Biochemist: The target is a bacterial SMI1/KNR4 family protein, with this sequence: MDTQLIKQITEMLNKLPNSICRINNSIDEGWIAAGESEFNLKLPEYYRWFIKNYDSITLWGELIKTVFPPEYRDDADQDIFYTYNWNINYNKDNHDKLFFLEVNDIGFFYFKVINNKANEEVYCFDLSTGNHDLYAENFLDFLKIEIPKIYSNYL

The starting design is a 90-residue minibinder: DYTFEFRGPDNPEVQANRDFLERKFRRRLERQRAAHGGPAPDEVPFFIGAQDGKVYRLIMRYDPGSGTARVEVFIFTREEFRRFVKENRR

Predicted complex (target, then binder):
């Protein structure tokens, strides 16, 4: 992983109030490992790093999906593995997509799943156009794009 | 479409997050309906993290007599949620 990018993002996130982004005290790394094993799916490294270090972040009034305990995953629509499983079973045109942010009435941001691995690149689906476009090279570059748009007053 | 009645203590945190909780729970119900191919079940549990850093547990019970969804709300700090999970592991 790019240590300069991590340093830049850490500095940016540290400027945000706890109401927007908090240091993680709630996620057990065992929950991540359980989901990766159960769904035979490797999470992107930069996204995995983020959810290990932060509770989530609010972007456009929505929380980035995270990981819940496996025994409660089916009751937690914010769990990224629940969302992936939903696509496989009930949203089959998107069976190869791992949605991590659903922005009400605007669209989705997601990772592509290829050969049981979620790729690092971030794609955006725009509901108004129906287009899927490459948005960022990885999850941290995605944050580097989105945070200044929303929270420039803290930076 | 449901009319929601949030139940539990008169809690400023629930009121401050009401629009968020209701929107997320409506989305949850849409998914339940899709999964069952029909109406959502009479009882729907739900865990959700909110912007205030807390975890909310919602348990909906639909009352056909009143036509309302009564939603019981339980609030956890992140530490309380971790403890709850530990105490309920097998």
């Amino acid at each position: 992983m790019d240590t300069q990018l991590i340093k830049q993002i850490t500095e940016m996130l540290n400027k945000l109030p706890n109401s927007i982004c908090r240091i993680n005290n709630s996620i057990d790394e065992g929950w991540i490992a359980a989901g990766e094993s159960e769904f035979n799916l490797k999470l992107p490294e930069y996204y995995r790093w983020f959810i290990k270090n932060y509770d989530s972040i609010t972007l456009w009034g929505e929380l980035i999906k995270t990981v819940f305990p496996p025994e409660y995953r089916d009751d937690a629509d914010q769990d990224i593995f629940y969302t992936y499983n939903w696509n496989i079973n009930y949203n089959k045109d998107n069976h190869d997509k791992l949605f991590f942010l659903e922005v009400n009435d605007i669209g989705f941001f997601y990772f592509k799943v290829i050969n049981n691995k979620a790729n690092e690149e971030v794609y955006c689906f725009d509901l108004s156009t129906g287009n899927h476009d490459l948005y960022a090279e990885n999850f941290l570059d995605f944050l580097k794009i989105e945070i200044p748009k929303i929270y420039s007053n803290y930076l | 479409d449901y009319t929601f009645e949030f139940r539990g203590p008169d809690n400023p945190e629930v009121q401050a997050n009401r629009d968020f909780l209701e929107r997320k729970f409506r989305r949850r119900l849409e998914r339940q309906r899709a999964a069952h191919g029909g109406p959502a079940p009479d009882e729907v549990p739900f865990f959700i993290g909110a912007q205030d850093g807390k975890v909310y547990r919602l348990i909906m019970r639909y009352d056909p007599g009143s036509g309302t969804a009564r939603v019981e709300v339980f609030i956890f700090t992140r530490e309380e949620f971790r403890r709850f999970v530990k105490e309920n592991r097998r």

What is the site like?

Structural biologist: It is mostly loops, with acidic residues such as Glu62, Asp75 and Asp77 and hydrophobic ones such as Leu63, Phe68 and Tyr72. Structures and outcomes here are computed rather than measured, reflecting how a prediction model rates each interface. Each mutant is compared with its parent, the best design so far.

Biochemist: What does leucine in place of Phe84 do, in the binder's second helix?

Structural biologist: It gives a large predicted loss. Phe84 rests against the target's Tyr72, and the mutant cannot be placed reliably, which suggests that leucine is a poor substitute for that ring contact.

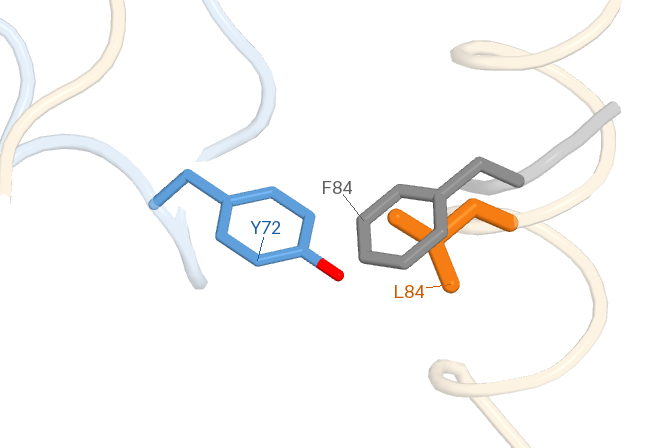
Leucine (orange) in place of Phe84 (gray), with the target's Tyr72 (blue). Only one of the repeated predictions is pictured each time, with dashes for its possible hydrogen bonds; the discussion ignores those that don't recur across predictions.

Biochemist: And tyrosine in place of Lys24, with histidine in place of Ile48?

Structural biologist: Predicted affinity is far lower. In the parent, Lys24 in the first helix forms a salt bridge with the target's Glu62, and Ile48 in the second strand touches its Gln78. The mutant has no dependable pose, and neither change can be blamed alone.

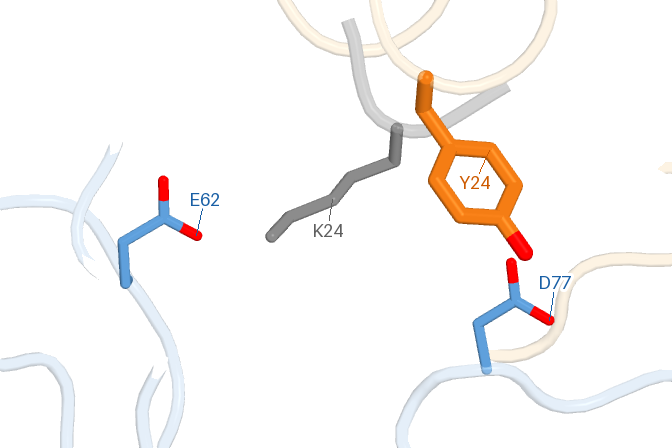
Tyrosine in place of Lys24, overlaid on the parent's pose, with target Glu62 and Asp77.

Biochemist: What about arginine in place of Pro45 and asparagine in place of Arg82?

Structural biologist: That mutant is a poorer predicted binder. Position 45, in the second strand, nearly loses touch with the target's Asp75. In the second helix, the shorter asparagine gives up Arg82's hydrogen bond to the target's Asn25 backbone and its packing against Asn25 and Ser26. Either change could matter.

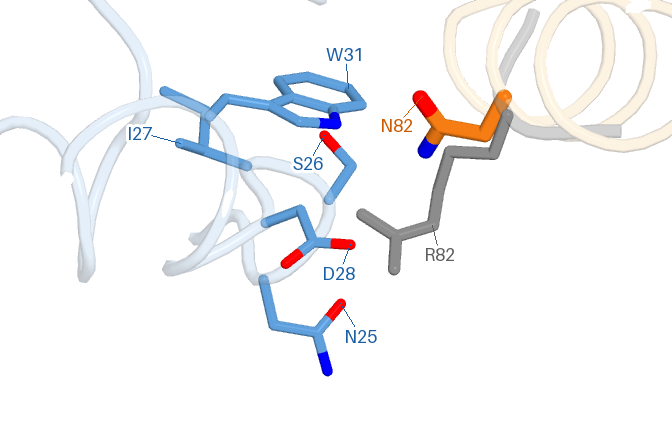
Asparagine in place of Arg82, with target Asn25, Ser26 and Trp31.

Biochemist: Tyrosine in place of Phe47?

Structural biologist: It is expected to reduce affinity sharply. Phe47, in the second strand, lies against the target's Phe68 and Tyr72 and makes a backbone hydrogen bond with Asp75. An added hydroxyl may fit badly there, though no reliable pose is available to show it.

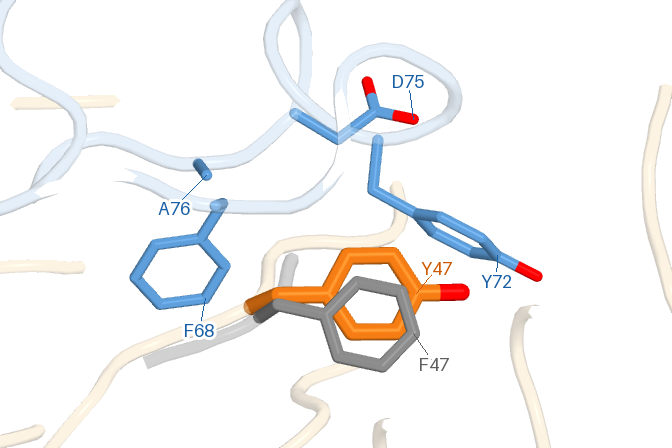
Tyrosine in place of Phe47, with target Phe68, Tyr72 and Asp75.

Biochemist: Next door, how does arginine in place of Phe46 fare?

Structural biologist: The predicted loss is large. Phe46 leans on the target's Asp77, so a positive charge might seem attractive, but the model cannot settle on a complex. A nearby acid does not guarantee a salt bridge.

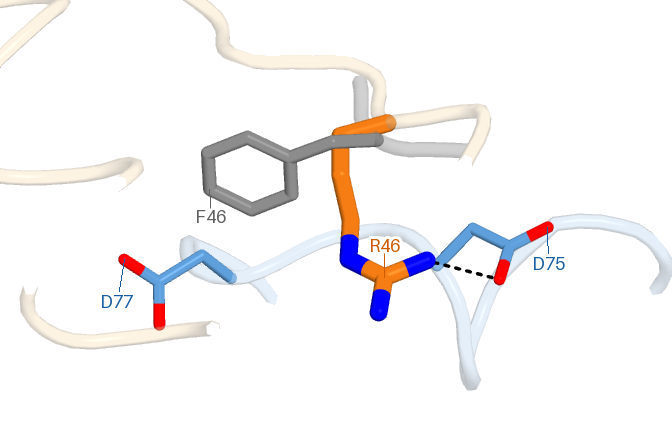
Arginine in place of Phe46, with target Asp75 and Asp77.

Biochemist: Take isoleucine in place of Phe20, methionine in place of Ala34, histidine in place of Ile48 and proline in place of Phe84.

Structural biologist: Together they make a far poorer predicted binder, of uncertain placement. In the parent, Phe20 only grazes the target, while Ala34, Ile48 and Phe84 meet its Trp86, Gln78 and Tyr72, respectively. Proline removes a ring and could disrupt the second helix, but its effect is not isolated.

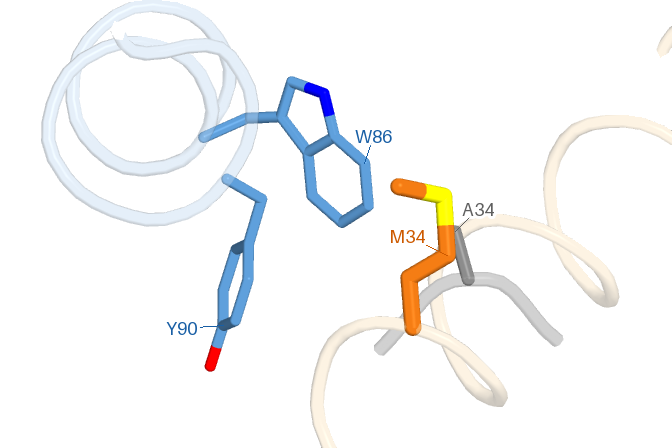
Methionine in place of Ala34, with target Trp86 and Tyr90.

Biochemist: What happens with isoleucine in place of Arg31?

Structural biologist: It is predicted to diminish binding greatly, leaving no trustworthy pose. Though near the target's positive Lys65, Arg31 reaches from the first helix to pair with its Asp77 and Glu102 and lie against Trp86. Isoleucine probably lacks both the charge and the reach.

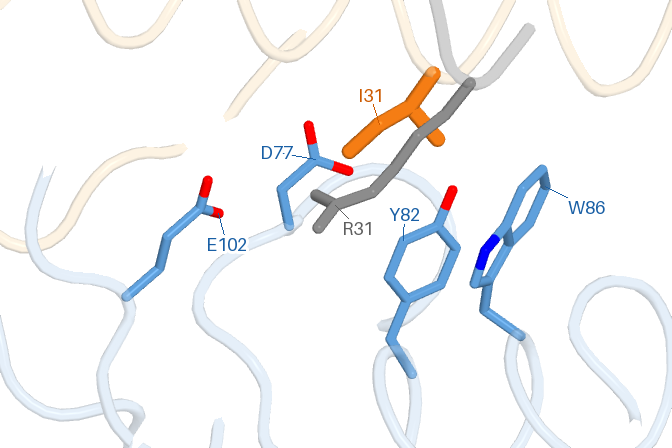
Isoleucine in place of Arg31, with target Asp77, Trp86 and Glu102.

Biochemist: And valine in place of Ala50, with tyrosine in place of Phe84?

Structural biologist: Predicted affinity is much lower, and the arrangement is unresolved. Ala50, in the second strand, only brushes the target's Arg22 and Leu63. Extra bulk there or a new hydroxyl beside the target's Tyr72 could be responsible.

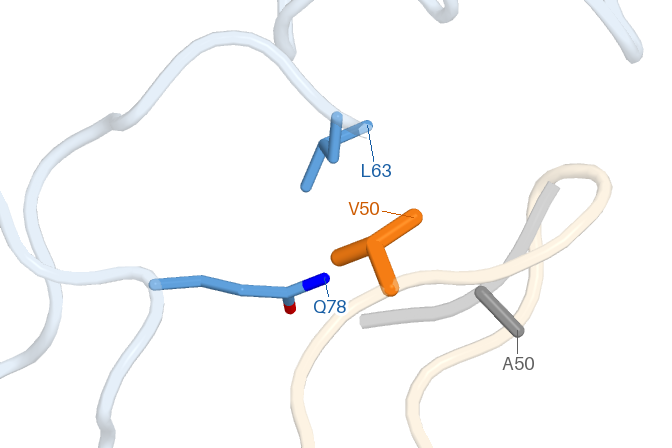
Valine in place of Ala50, with target Leu63 and Gln78.

Biochemist: How about alanine in place of Pro9, lysine in place of Arg28, leucine in place of Ala40 and proline in place of Gly49?

Structural biologist: That is a predicted loss. Loop positions 9 and 40 make no lasting target contact. In the first helix, Lys28 keeps a hydrogen bond to the target's Asp74 backbone but loses arginine's salt bridges to Asp75 and Asp77. Pro49 gains packing on the target's Phe68 and Gln78 but loses the backbone hydrogen bond to Gln78, perhaps because proline has no amide hydrogen.

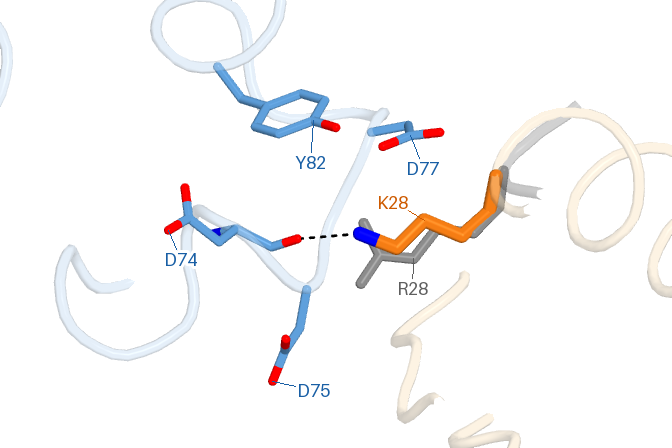
Lysine in place of Arg28, with target Asp74, Asp75 and Asp77.

Biochemist: Tyrosine in place of Pro45?

Structural biologist: Predicted affinity is essentially unchanged, so proline stays. Tyrosine scarcely meets the target's Asp75, suggesting that proline's packing there contributes little.

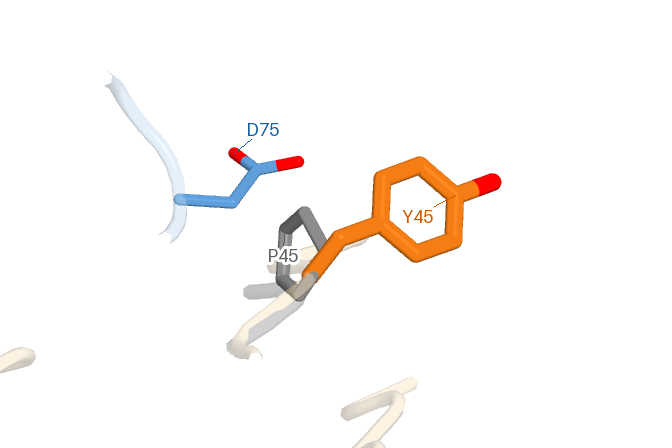
Tyrosine in place of Pro45, with target Asp75.

Biochemist: What does leucine in place of Phe47 do?

Structural biologist: It is expected to enhance affinity, and this mutant becomes the parent. Leu47 keeps the contacts with the target's Phe68 and Tyr72 and the backbone bond to Asp75, and now nestles against Asp75 too, although the binder's Phe81 leaves Phe68. Given the tyrosine result, a smaller nonpolar side chain seems to fit better.

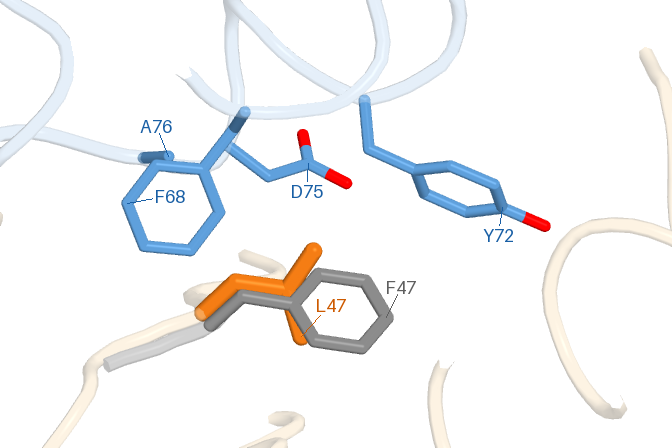
Leucine in place of Phe47, with target Phe68, Tyr72 and Asp75.

Biochemist: And histidine in place of Gly53, in the third strand?

Structural biologist: It makes a poorer predicted binder. Glycine hardly touches the target, whereas histidine hydrogen-bonds to its Asn18 and Asp55 backbones and packs around Arg22. However, the binder's Gln51 loses its hold on Arg22 and Thr58, and Ile48 leaves Gln78. The new contacts may cost more than they bring.

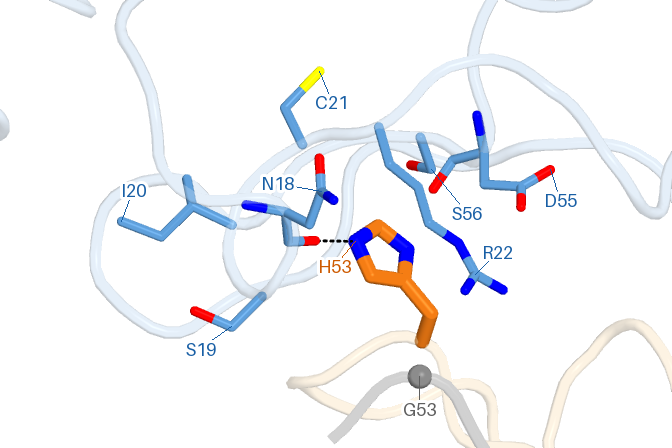
Histidine in place of Gly53, with target Asn18, Arg22 and Asp55.

Biochemist: Asparagine in place of Phe46?

Structural biologist: Predicted affinity is far lower. The ring's contact with the target's Asp77 disappears, and the binder's Arg31, Ile48 and Gln51 lose contacts too. A polar side chain here may unsettle the wider interface.

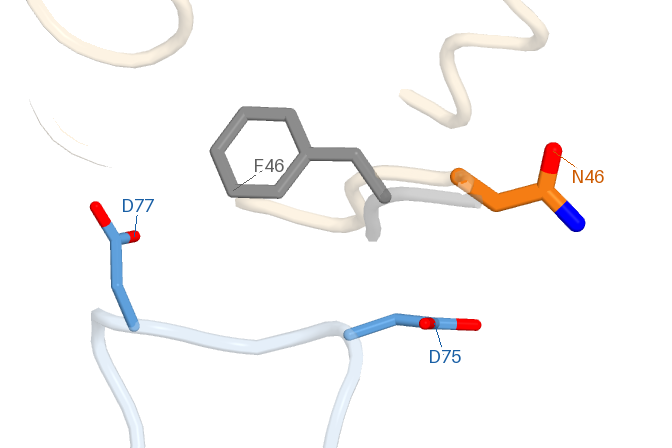
Asparagine in place of Phe46, with target Asp75 and Asp77.

Biochemist: What of isoleucine in place of Ala34, with leucine in place of Gly49?

Structural biologist: The pair is predicted to boost binding, and both changes are carried forward. Ile34, in the first helix, covers the target's Tyr90 as well as Trp86. Leu49, in the second strand, reaches the target's Leu63 while keeping the backbone bond to Gln78 that proline loses. The binder's Phe20 also settles against Leu63. Added hydrophobic contact is a plausible cause, at either position.

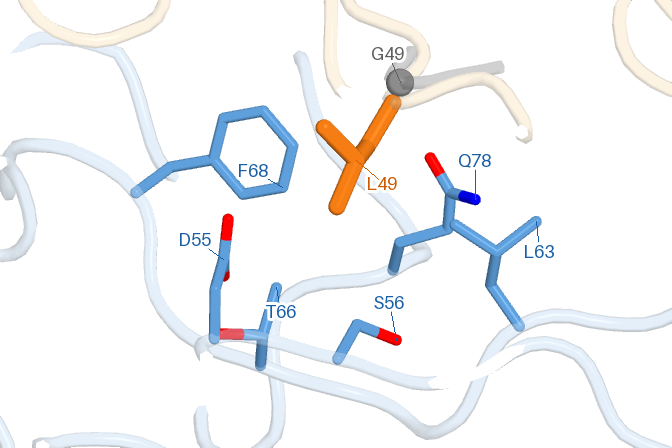
Leucine in place of Gly49, with target Leu63, Phe68 and Gln78.

Biochemist: Then threonine in place of Ile34?

Structural biologist: Predicted affinity holds about level, and the parent keeps isoleucine. Threonine still meets the target's Trp86 and Tyr90, so this spot apparently does not need a wholly nonpolar residue.

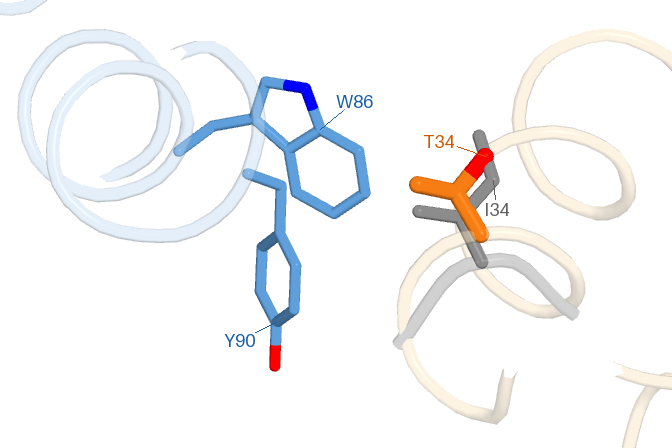
Threonine in place of Ile34, with target Trp86 and Tyr90.

Biochemist: Histidine in place of Glu79?

Structural biologist: There is no clear predicted gain or loss, so it is not kept. Glu79, in the second helix, only skims the target's Ser26, and histidine finds no steady partner, as might be expected at the interface's edge.

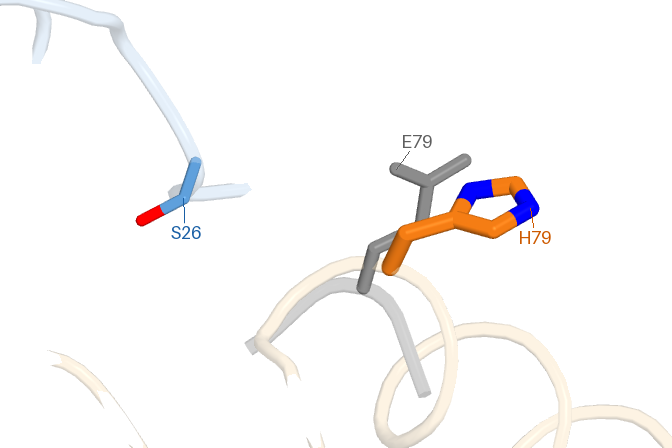
Histidine in place of Glu79, with target Ser26.

Biochemist: Consider glutamine in place of Lys24, alanine in place of Phe46, proline in place of Gln51 and alanine in place of Asn88.

Structural biologist: This is a better predicted binder and the new parent. Gln24 trades the salt bridge with the target's Glu62 for a hydrogen bond, while the binder's Arg27 switches from Glu102 to Glu62. Pro51, in a loop, keeps its backbone bond to the target's Arg22 and rests on Leu63 instead of Thr58. Ala46 gives up the packing on Asp77, and Ala88, in the second helix, a backbone bond to Tyr72. No single change can take the credit, but the ring at 46 is dispensable in this combination.

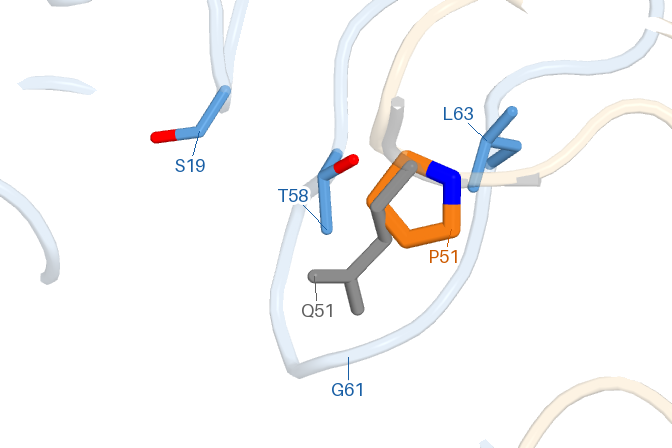
Proline in place of Gln51, with target Thr58 and Leu63.

Biochemist: And glycine in place of Asp52, tyrosine in place of Glu79, valine in place of Phe81 and glutamate in place of Arg82?

Structural biologist: They are expected to reduce affinity. Gly52, in a loop, gains backbone bonds to the target's Ser19 and Arg22, and Tyr79 has no stable contact. Val81 loses the ring's packing on the target's Pro69 and Tyr72, and Glu82 loses the salt bridge to Asp28 and the contact with Trp31. Those losses along the second helix probably outweigh the new bonds.

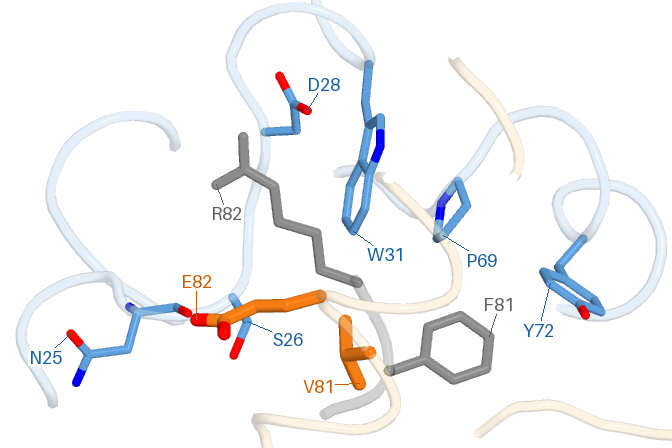
Glutamate in place of Arg82 and valine in place of Phe81, with target Asp28, Trp31, Pro69 and Tyr72.

Biochemist: Which design comes out best?

Structural biologist: The one carrying Gln24, Ile34, Ala46, Leu47, Leu49, Pro51 and Ala88. Its predicted affinity is far higher than the starting design's, and its interface is confidently modelled. Its sequence is: DYTFEFRGPDNPEVQANRDFLERQFRRRLERQRIAHGGPAPDEVPALILAPDGKVYRLIMRYDPGSGTARVEVFIFTREEFRRFVKEARR

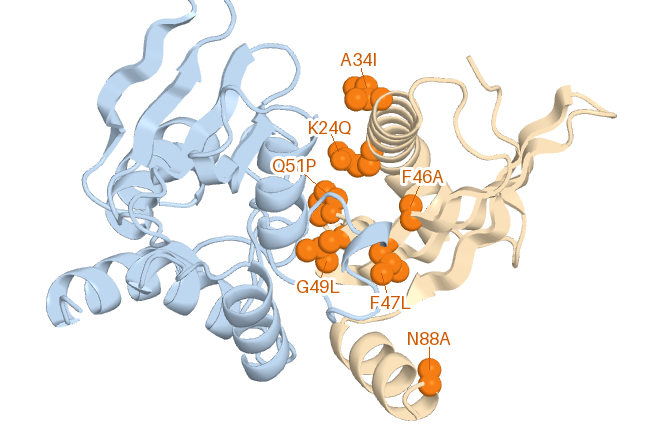
The final complex, with the target pale blue, the binder pale orange and side chains that differ from the start as orange spheres.

Biochemist: So what does this target want from a binder?

Structural biologist: The predictions favor arginines at binder positions 23, 27, 28 and 31, facing the target's Glu62, Asp75, Asp77 and Glu102. Further along that helix, isoleucine or threonine at 34 suits its Trp86 and Tyr90.

In the second strand and following loop, they favor leucine at 47 against the target's Phe68 and Tyr72. Leu49 and Pro51, each supported only in combination, cover its Leu63, and all three keep their backbone hydrogen bonds. In the second helix, they favor phenylalanines at 81 and 84 around the target's Tyr72, and Arg82 by its Asp28, though only position 84 is changed on its own.

They disfavor tyrosine at 47, arginine or asparagine at 46, histidine at 53, and giving up Arg31 or Phe84. New contacts appear most useful when the existing backbone bonds and charge pairing largely survive.